The target is a DUF3303 domain-containing protein from Rhodospirillales, possibly a single domain of it.

Target sequence: MKNYIATHSFFSEKLKADCFEAIGSMSEGEIASSMTGERAICQMTWHDGGIGMEMVCWWKAESPDAIIDQLGDMNSFFTTESKELDQTIDFNAMRG

Starting nanobody, numbered sequentially along the chain: QVQLVETGGGLVQPGGSLKLSCAASGSTFSIFAMGWYRQAPGKQRELVATMFSDGGIYSEDSVKGRFTISRDNAKNTVYLQMNSLKPEDTAVYYCNAARPSPGGRSYWGQGTQVTVSS

Modelled complex:
């Protein structure tokens, strides 16, 4: 599995609102399961509480296509661009 | 369960036109966002156009004005009319059906090859 930073860009304000409403109706376990697959596993999502039109995610995945496949129905809300990043500096681990 | 079958791909000269069709079966078609993606050799799959269940449309900037997505709910079919085709449009084109609801997997067709040869 490789590390990717994926940027999700919402298609519209309406679809952004719909996305956050739909996620808000899900349990934490349901959300986590939907973002966990054999070929792509979301590690973290960062967003600004719906102010902007983007969310950023850290994925461990086999490929950008695996991320698109795992996103599934979420692809109706936003388009996704992924960049592979193969170097990591973990400052928390360095702090001991 | 939804099955998607794409048709209409082929070989065409630059400047030519093709119309792709994606026929859906097994579920209520009208609730899906119906999208066309393409994948050229060595590149990641990219979204080309989406028609949402309310009739709204998204098109990628590189195809705006040349490609038109349309939908026939009576036939459970989405179309991609491709005009002014360029060699860079050469790709496998995939149909996707996604509900406007998180937590499920979307549905993909097997793809249809479009080749624009100069």
């Amino acid at each position: 599995m490789k590390n990717y930073i994926a940027t999700h860009s919402f298609f519209s304000e309406k679809l952004k609102a719909d996305c956050f409403e739909a996620i808000g109706s899900m349990s934490e376990g349901e959300i986590a399961s939907s973002m966990t697959g054999e070929r792509a596993i979301c590690q973290m999502t960062w967003h600004d509480g719906g102010i902007g039109m983007e969310m950023v995610c850290w994925w461990k995945a086999e490929s950008p296509d695996a991320i698109i496949d795992q996103l599934g129905d979420m692809n109706s809300f936003f388009t996704t661009e992924s960049k592979e990043l193969d170097q990591t500096i973990d400052f928390n681990a360095m702090r001991g | 369960q939804v099955q998607l079958v794409e048709t209409g791909g082929g070989l065409v000269q630059p400047g030519g036109s093709l119309k792709l069709s994606c026929a859906a079966s097994g579920s209520t078609f009208s609730i899906f966002a119906m999208g066309w993606y393409r994948q050229a050799p060595g590149k990641q799959r990219e979204l080309v156009a989406t028609m949402f269940s309310d009739g709204g449309i998204y098109s990628e900037d590189s195809v705006k004005g040349r490609f038109t997505i349309s939908r026939d709910n009576a036939k459970n079919t989405v179309y991609l009319q491709m005009n002014s085709l360029k060699p860079e449009d050469t790709a496998v084109y995939y149909c996707n059906a996604a509900r406007p609801s998180p937590g499920g997997r979307s549905y993909w067709g097997q793809g249809t090859q479009v080749t624009v040869s100069s």

Every structure and outcome here is a computer prediction, and binding has not been measured.

## Position 105

The first candidate, Arg105Lys in the binder's CDR3, leaves predicted affinity about the same. The arginine hydrogen-bonds to the target's Gln70 and the backbone of Asp69, whereas lysine only grazes Gly72 and Asp73. Those bonds apparently add little, and the starting design stays.

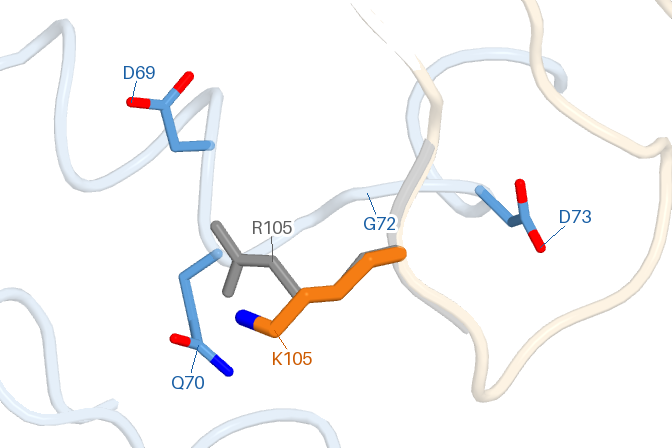
Arg105Lys near the target's Asp69, Gln70, Gly72 and Asp73, with the old side chain gray, the new one orange and target residues blue. Here and below, any dashes link polar atoms that lie close in one sampled model; some don't hold up in repeat predictions, and the text doesn't count them.

## Positions 98, 102 and 105

Ala98Asn/Pro102Val/Arg105Lys, all in CDR3, is predicted to improve binding greatly. Asn98 keeps alanine's packing against the target's Asp73 and Ser76 and adds Asn75. Pro102 lies against a hydrophobic patch of Ala22, Ile23, Met26, Met74 and Phe77, of which valine retains only the methionines. Lys105 again makes glancing contact. Nearby, the binder's Ser101 gains a hydrogen bond to Asp73, and its Ser106 one to the Gly72 backbone.

Removing proline may let the loop settle differently, but we cannot separate that from the effect of asparagine, and lysine alone made little difference. All three substitutions carry forward in the best design so far.

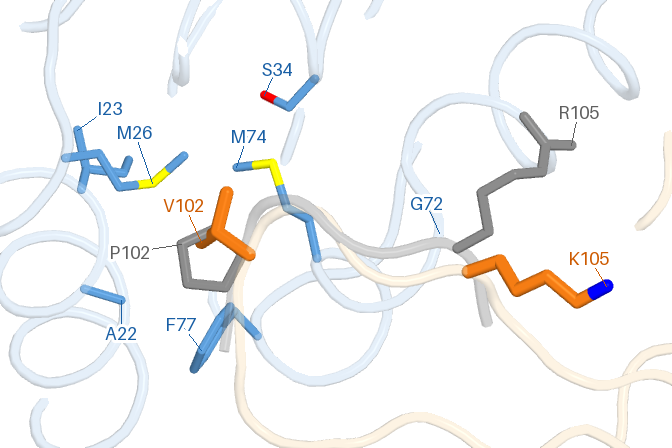
Pro102Val and Arg105Lys with target residues including Met26, Gly72, Met74 and Phe77.

## Position 105 again

With Lys105Tyr, the design ranks far lower. Lysine only brushes the target's Gly72 and Asp73, and the tyrosine variant has no reliable placement. Since arginine and lysine both serve, this acidic neighborhood may prefer a flexible, positive side chain to a rigid ring. We keep lysine.

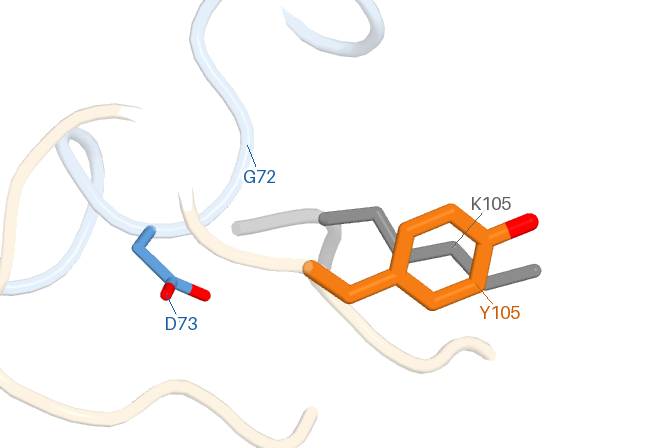
Lys105Tyr beside the target's Gly72 and Asp73.

## Position 34

Met34Arg, in CDR1, ranks about level with the best design so far. Neither side chain holds a steady contact with the target. The binder's neighboring Ala33 picks up packing against the target's Ser76, to no evident benefit, and methionine stays.

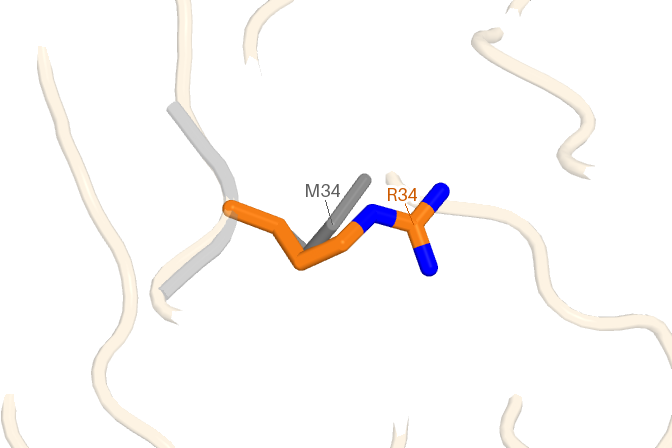
Met34Arg, with no target residue close enough to draw.

## Positions 52, 98 and 103

Phe52Ile/Asn98Tyr/Gly103Ala is predicted to destabilize the complex severely. Beforehand, Phe52 in CDR2 packs against the target's Phe11 and Leu15, Asn98 sits against Asp73, Asn75 and Ser76, and Gly103 skims Ser34. Afterward, the binder cannot be positioned with confidence. Losing an aromatic contact or crowding CDR3 could each explain this, and none of the substitutions is kept.

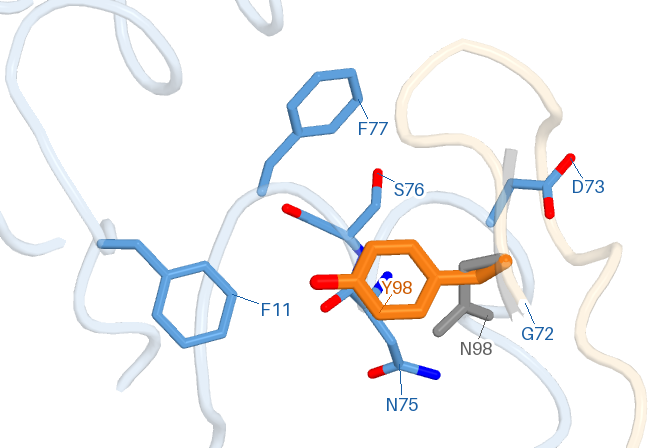
Asn98Tyr laid onto the earlier design's pose, near the target's Asp73, Asn75 and Ser76.

## Position 102

Predicted affinity is much lower with Val102Tyr. Valine nestles against the target's Met26 and Met74, while tyrosine leaves the binding arrangement uncertain. Both proline and valine are compact and nonpolar, so I infer that this patch has little room for a large ring with a hydroxyl. Valine remains.

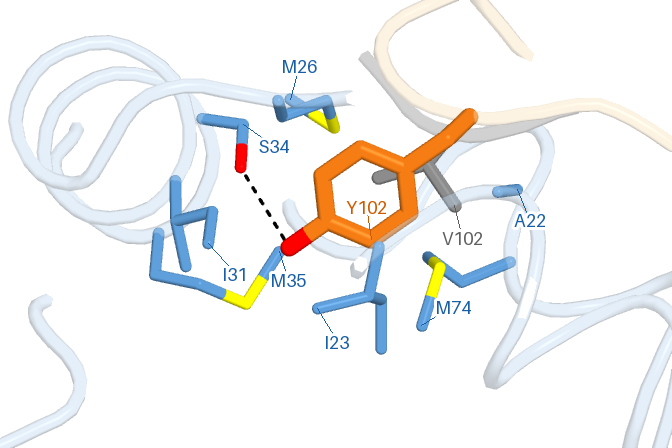
Val102Tyr among the target's Ala22, Ile23, Met26 and Met74.

## Positions 100 and 106

The CDR3 pair Pro100Ser/Ser106Arg is predicted to impair binding sharply. Pro100 rests on the target's Phe77, and Ser106 lies against Gly72, hydrogen-bonding to its backbone. The variant yields no trustworthy complex. Serine offers Phe77 less nonpolar surface, and arginine may be too large beside Gly72, but either could be responsible. Both are dropped.

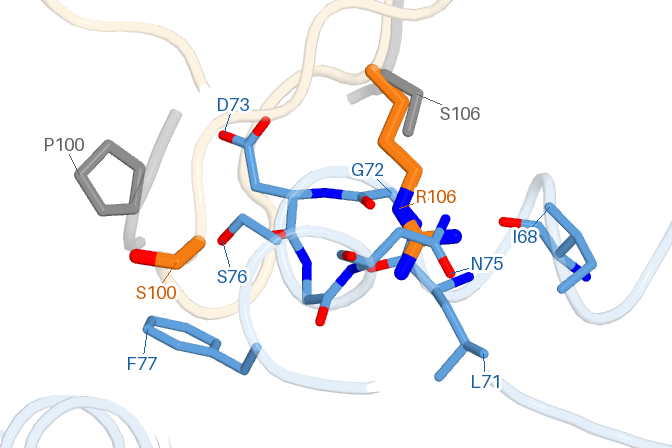
Pro100Ser/Ser106Arg laid onto the earlier design's pose, near the target's Gly72, Asp73 and Phe77.

## Positions 102 and 104

Val102Tyr/Gly104His ranks far below the best design so far and is set aside. Val102 packs on the target's Met26 and Met74, and Gly104 forms a backbone-to-backbone hydrogen bond with Asp73. No dependable contacts can be assigned after the change. Because Val102Tyr causes a large drop alone, we learn little about histidine.

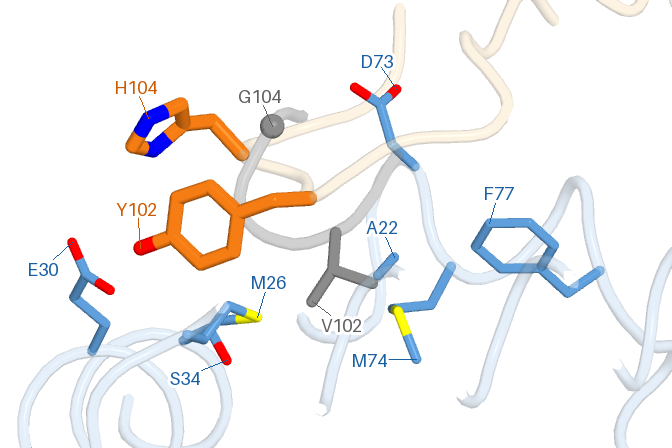
Val102Tyr/Gly104His with the target's Met26, Ser34, Asp73 and Met74.

## Positions 58 and 104

For Tyr58Arg/Gly104Asn, predicted affinity is far lower. Tyr58, in CDR2, packs against the target's Phe11, and Gly104 supplies its backbone bond to Asp73, but the variant's position is unresolved. Glycine may permit a bend or close approach that asparagine hinders, although the lost aromatic ring could also matter. Neither substitution carries forward.

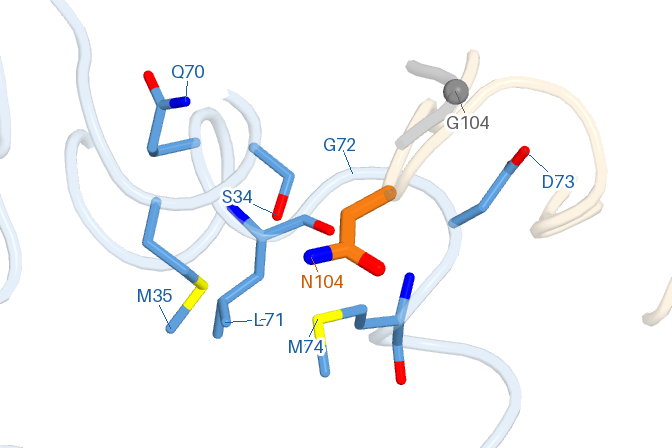
Gly104Asn laid onto the earlier design's pose, near the target's Ser34, Gly72, Asp73 and Met74.

## Positions 52, 98 and 105

Phe52Val/Asn98Tyr/Lys105Tyr is predicted to destabilize the complex greatly. It shrinks the side chain that meets the target's Phe11 and Leu15 and puts rings at two sites beside Asp73. No convincing docking emerges. Lys105Tyr is very damaging by itself, so we cannot judge the other two, and all are discarded.

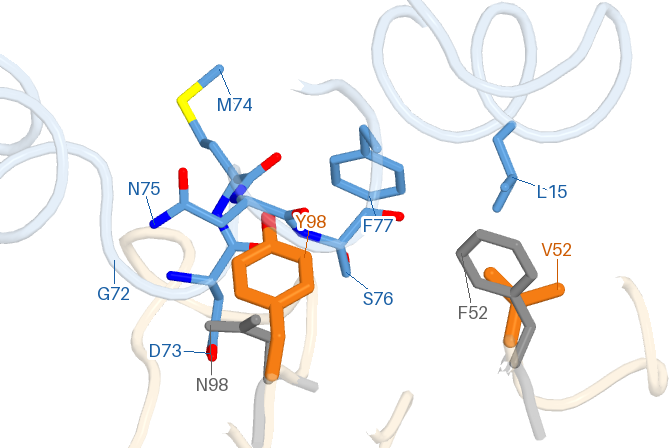
Asn98Tyr and Phe52Val laid onto the earlier design's pose, with the target's Leu15, Asp73, Asn75 and Ser76.

## Position 106

Ser106Ala is predicted to impair binding. Alanine still packs on the target's Gly72 but lacks the hydroxyl that bonds to its backbone. The binder's Ser101 gains a backbone-to-backbone bond with Met74, which seems not to compensate. A side chain this near the target's backbone may cost something unless it offers a hydrogen bond. Serine is retained.

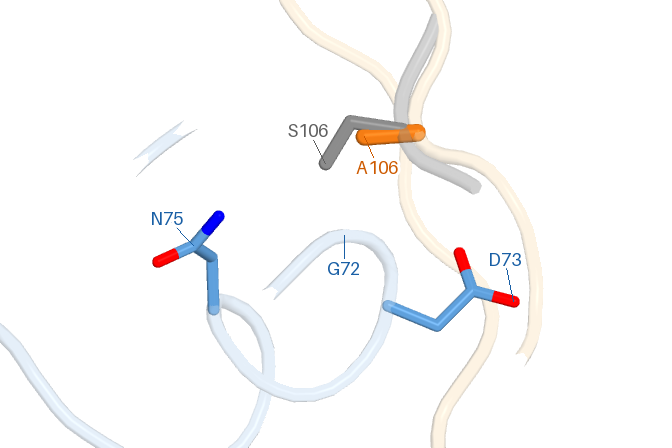
Ser106Ala beside the target's Gly72, Asp73 and Asn75.

## Positions 52, 99 and 103

The candidate Phe52Tyr/Arg99Tyr/Gly103Asn ranks much lower and goes no further. Originally Phe52 meets the target's Phe11 and Leu15, and Gly103 lightly touches Ser34. Arg99, in CDR3, packs on Asp73 and hydrogen-bonds through its own backbone to Asp73 and Ser76. The new contacts are too uncertain to read. Removing a positive charge beside Asp73 is one plausible cause, though it is not isolated.

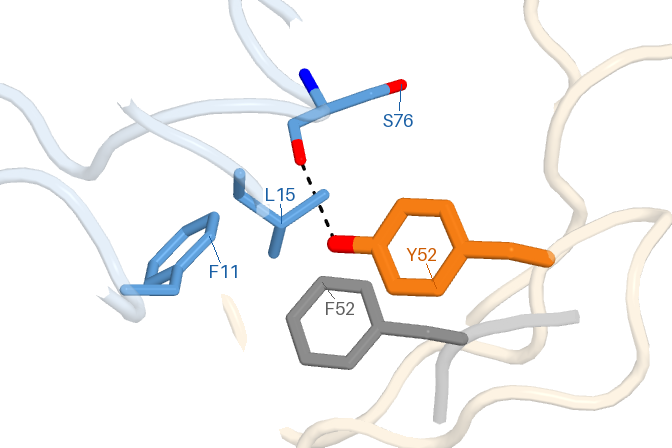
Phe52Tyr with the target's Phe11, Leu15 and Ser76.

## Position 106 again

Predicted affinity is higher with Ser106Gly. Serine's packing and hydrogen bond at the target's Gly72 disappear, and the glycine backbone bonds to Asp73 instead. This suggests why the three residues differ: serine offsets its bulk with a bond, alanine cannot, and glycine lets the main chain find a partner of its own. This becomes the best design so far.

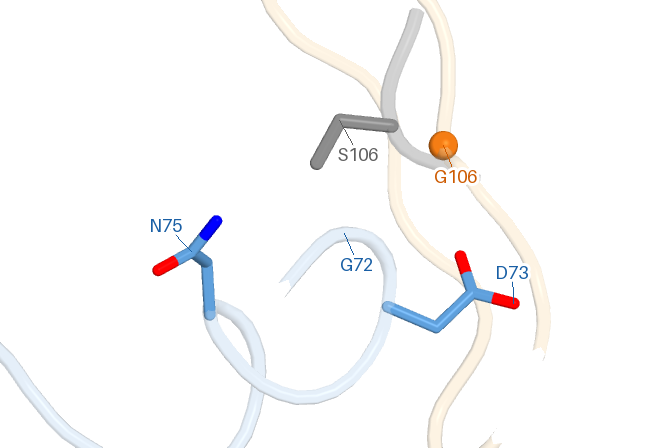
Ser106Gly next to the target's Gly72, Asp73 and Asn75.

## Position 57

Ile57Thr, in CDR2, has essentially no effect on predicted binding. Neither residue engages the target consistently, which probably explains why a more polar side chain matters so little. We stay with isoleucine.

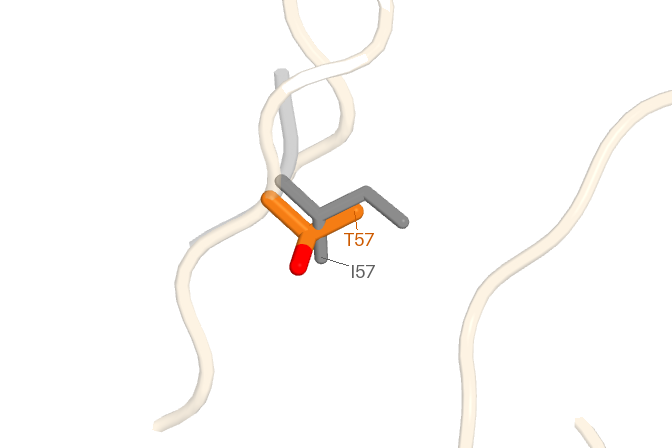
Ile57Thr, with no target residue within drawing range.

## Positions 58 and 101

Tyr58Arg/Ser101Thr is predicted to destabilize the complex. Arginine still packs on the target's Phe11, though without an aromatic ring. In CDR3, Ser101 hydrogen-bonds to the target's Asp73, whereas threonine merely rests against it. Either the lost bond or poorer packing could account for the drop, and neither substitution is adopted.

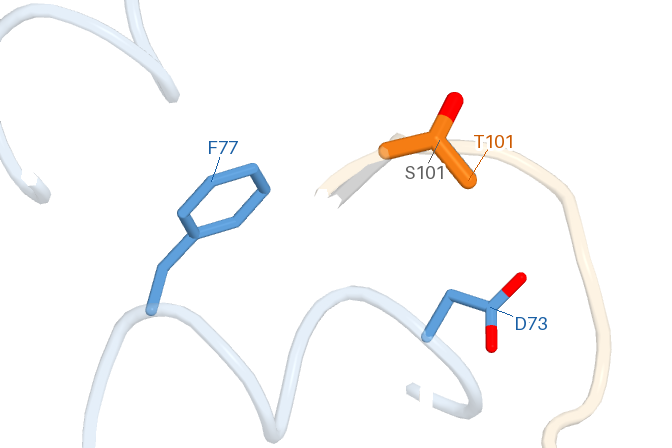
Ser101Thr near the target's Asp73 and Phe77.

## Positions 29 and 100

Phe29Ser/Pro100Lys is predicted to improve binding, and both substitutions are kept. Position 29, in CDR1, has no steady target contact before or after. Lys100 preserves proline's packing on the target's Phe77 and reaches Asp18, packing against it and forming a salt bridge, despite the like charge of the target's Lys14 nearby.

Elsewhere, the binder's Phe32 gains packing on Leu15 and Ser76, its Gln44 bonds to the Ser82 backbone, and its Asn98 loses contact with Ser76. Lysine suits a site offering both a nonpolar surface and an acid, but Phe29Ser may also contribute.

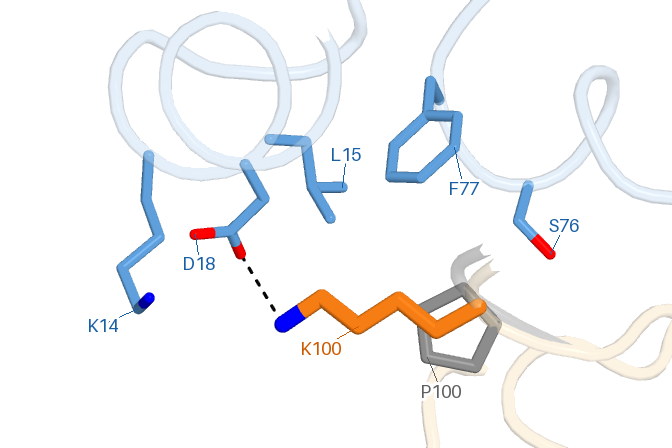
Pro100Lys with the target's Lys14, Asp18 and Phe77.

## What the predictions favor

That last candidate is the best overall. It carries Phe29Ser/Ala98Asn/Pro100Lys/Pro102Val/Arg105Lys/Ser106Gly, ranks far higher than the start and has a confidently predicted interface.

Final sequence: QVQLVETGGGLVQPGGSLKLSCAASGSTSSIFAMGWYRQAPGKQRELVATMFSDGGIYSEDSVKGRFTISRDNAKNTVYLQMNSLKPEDTAVYYCNANRKSVGGKGYWGQGTQVTVSS

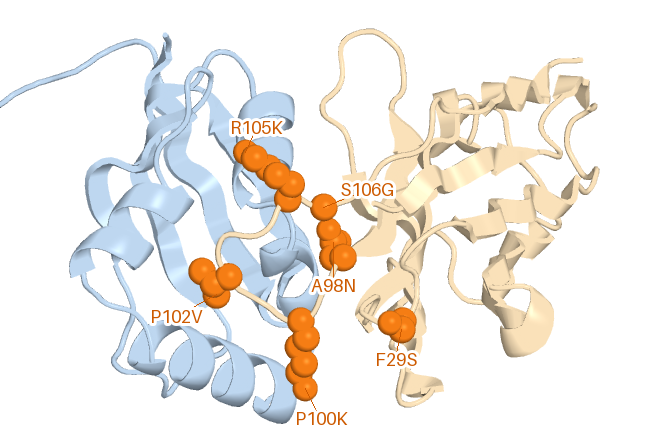
The final complex, with the target pale blue, the binder pale orange and side chains that differ from the start as orange spheres.

The predictions favor a CDR3 gathered around the target's Asp73. The binder's Asn98 packs against it, Arg99 forms a salt bridge, Ser101 adds a hydrogen bond and Gly104 bonds through its backbone. Glycine is preferred at binder position 106, a compact nonpolar residue at 102 against the target's Met26 and Met74, and lysine or arginine at 105. Lysine at 100 fits between the target's Phe77 and Asp18, although its benefit is seen only together with Phe29Ser.

Around this center, the binder's Phe32, Leu47, Phe52 and Tyr58 cover the target's hydrophobic Phe11 and Leu15. In the framework, Gln39 and Arg45 supply polar and positive partners for the target's Asp65 and Asp69, and Trp108 packs on Ile68. None of these residues is varied alone, so their roles rest mainly on the modelled contacts.

The clearest things to avoid are tyrosine at binder positions 102 and 105 and alanine at 106. Larger residues at 98, 103, 104 or 106 and replacements of Phe52, Tyr58, Arg99 or Ser101 also call for caution, though bulky or altered residues there rank lower only in combinations, and the modest step from alanine to asparagine at 98 is part of the favored design.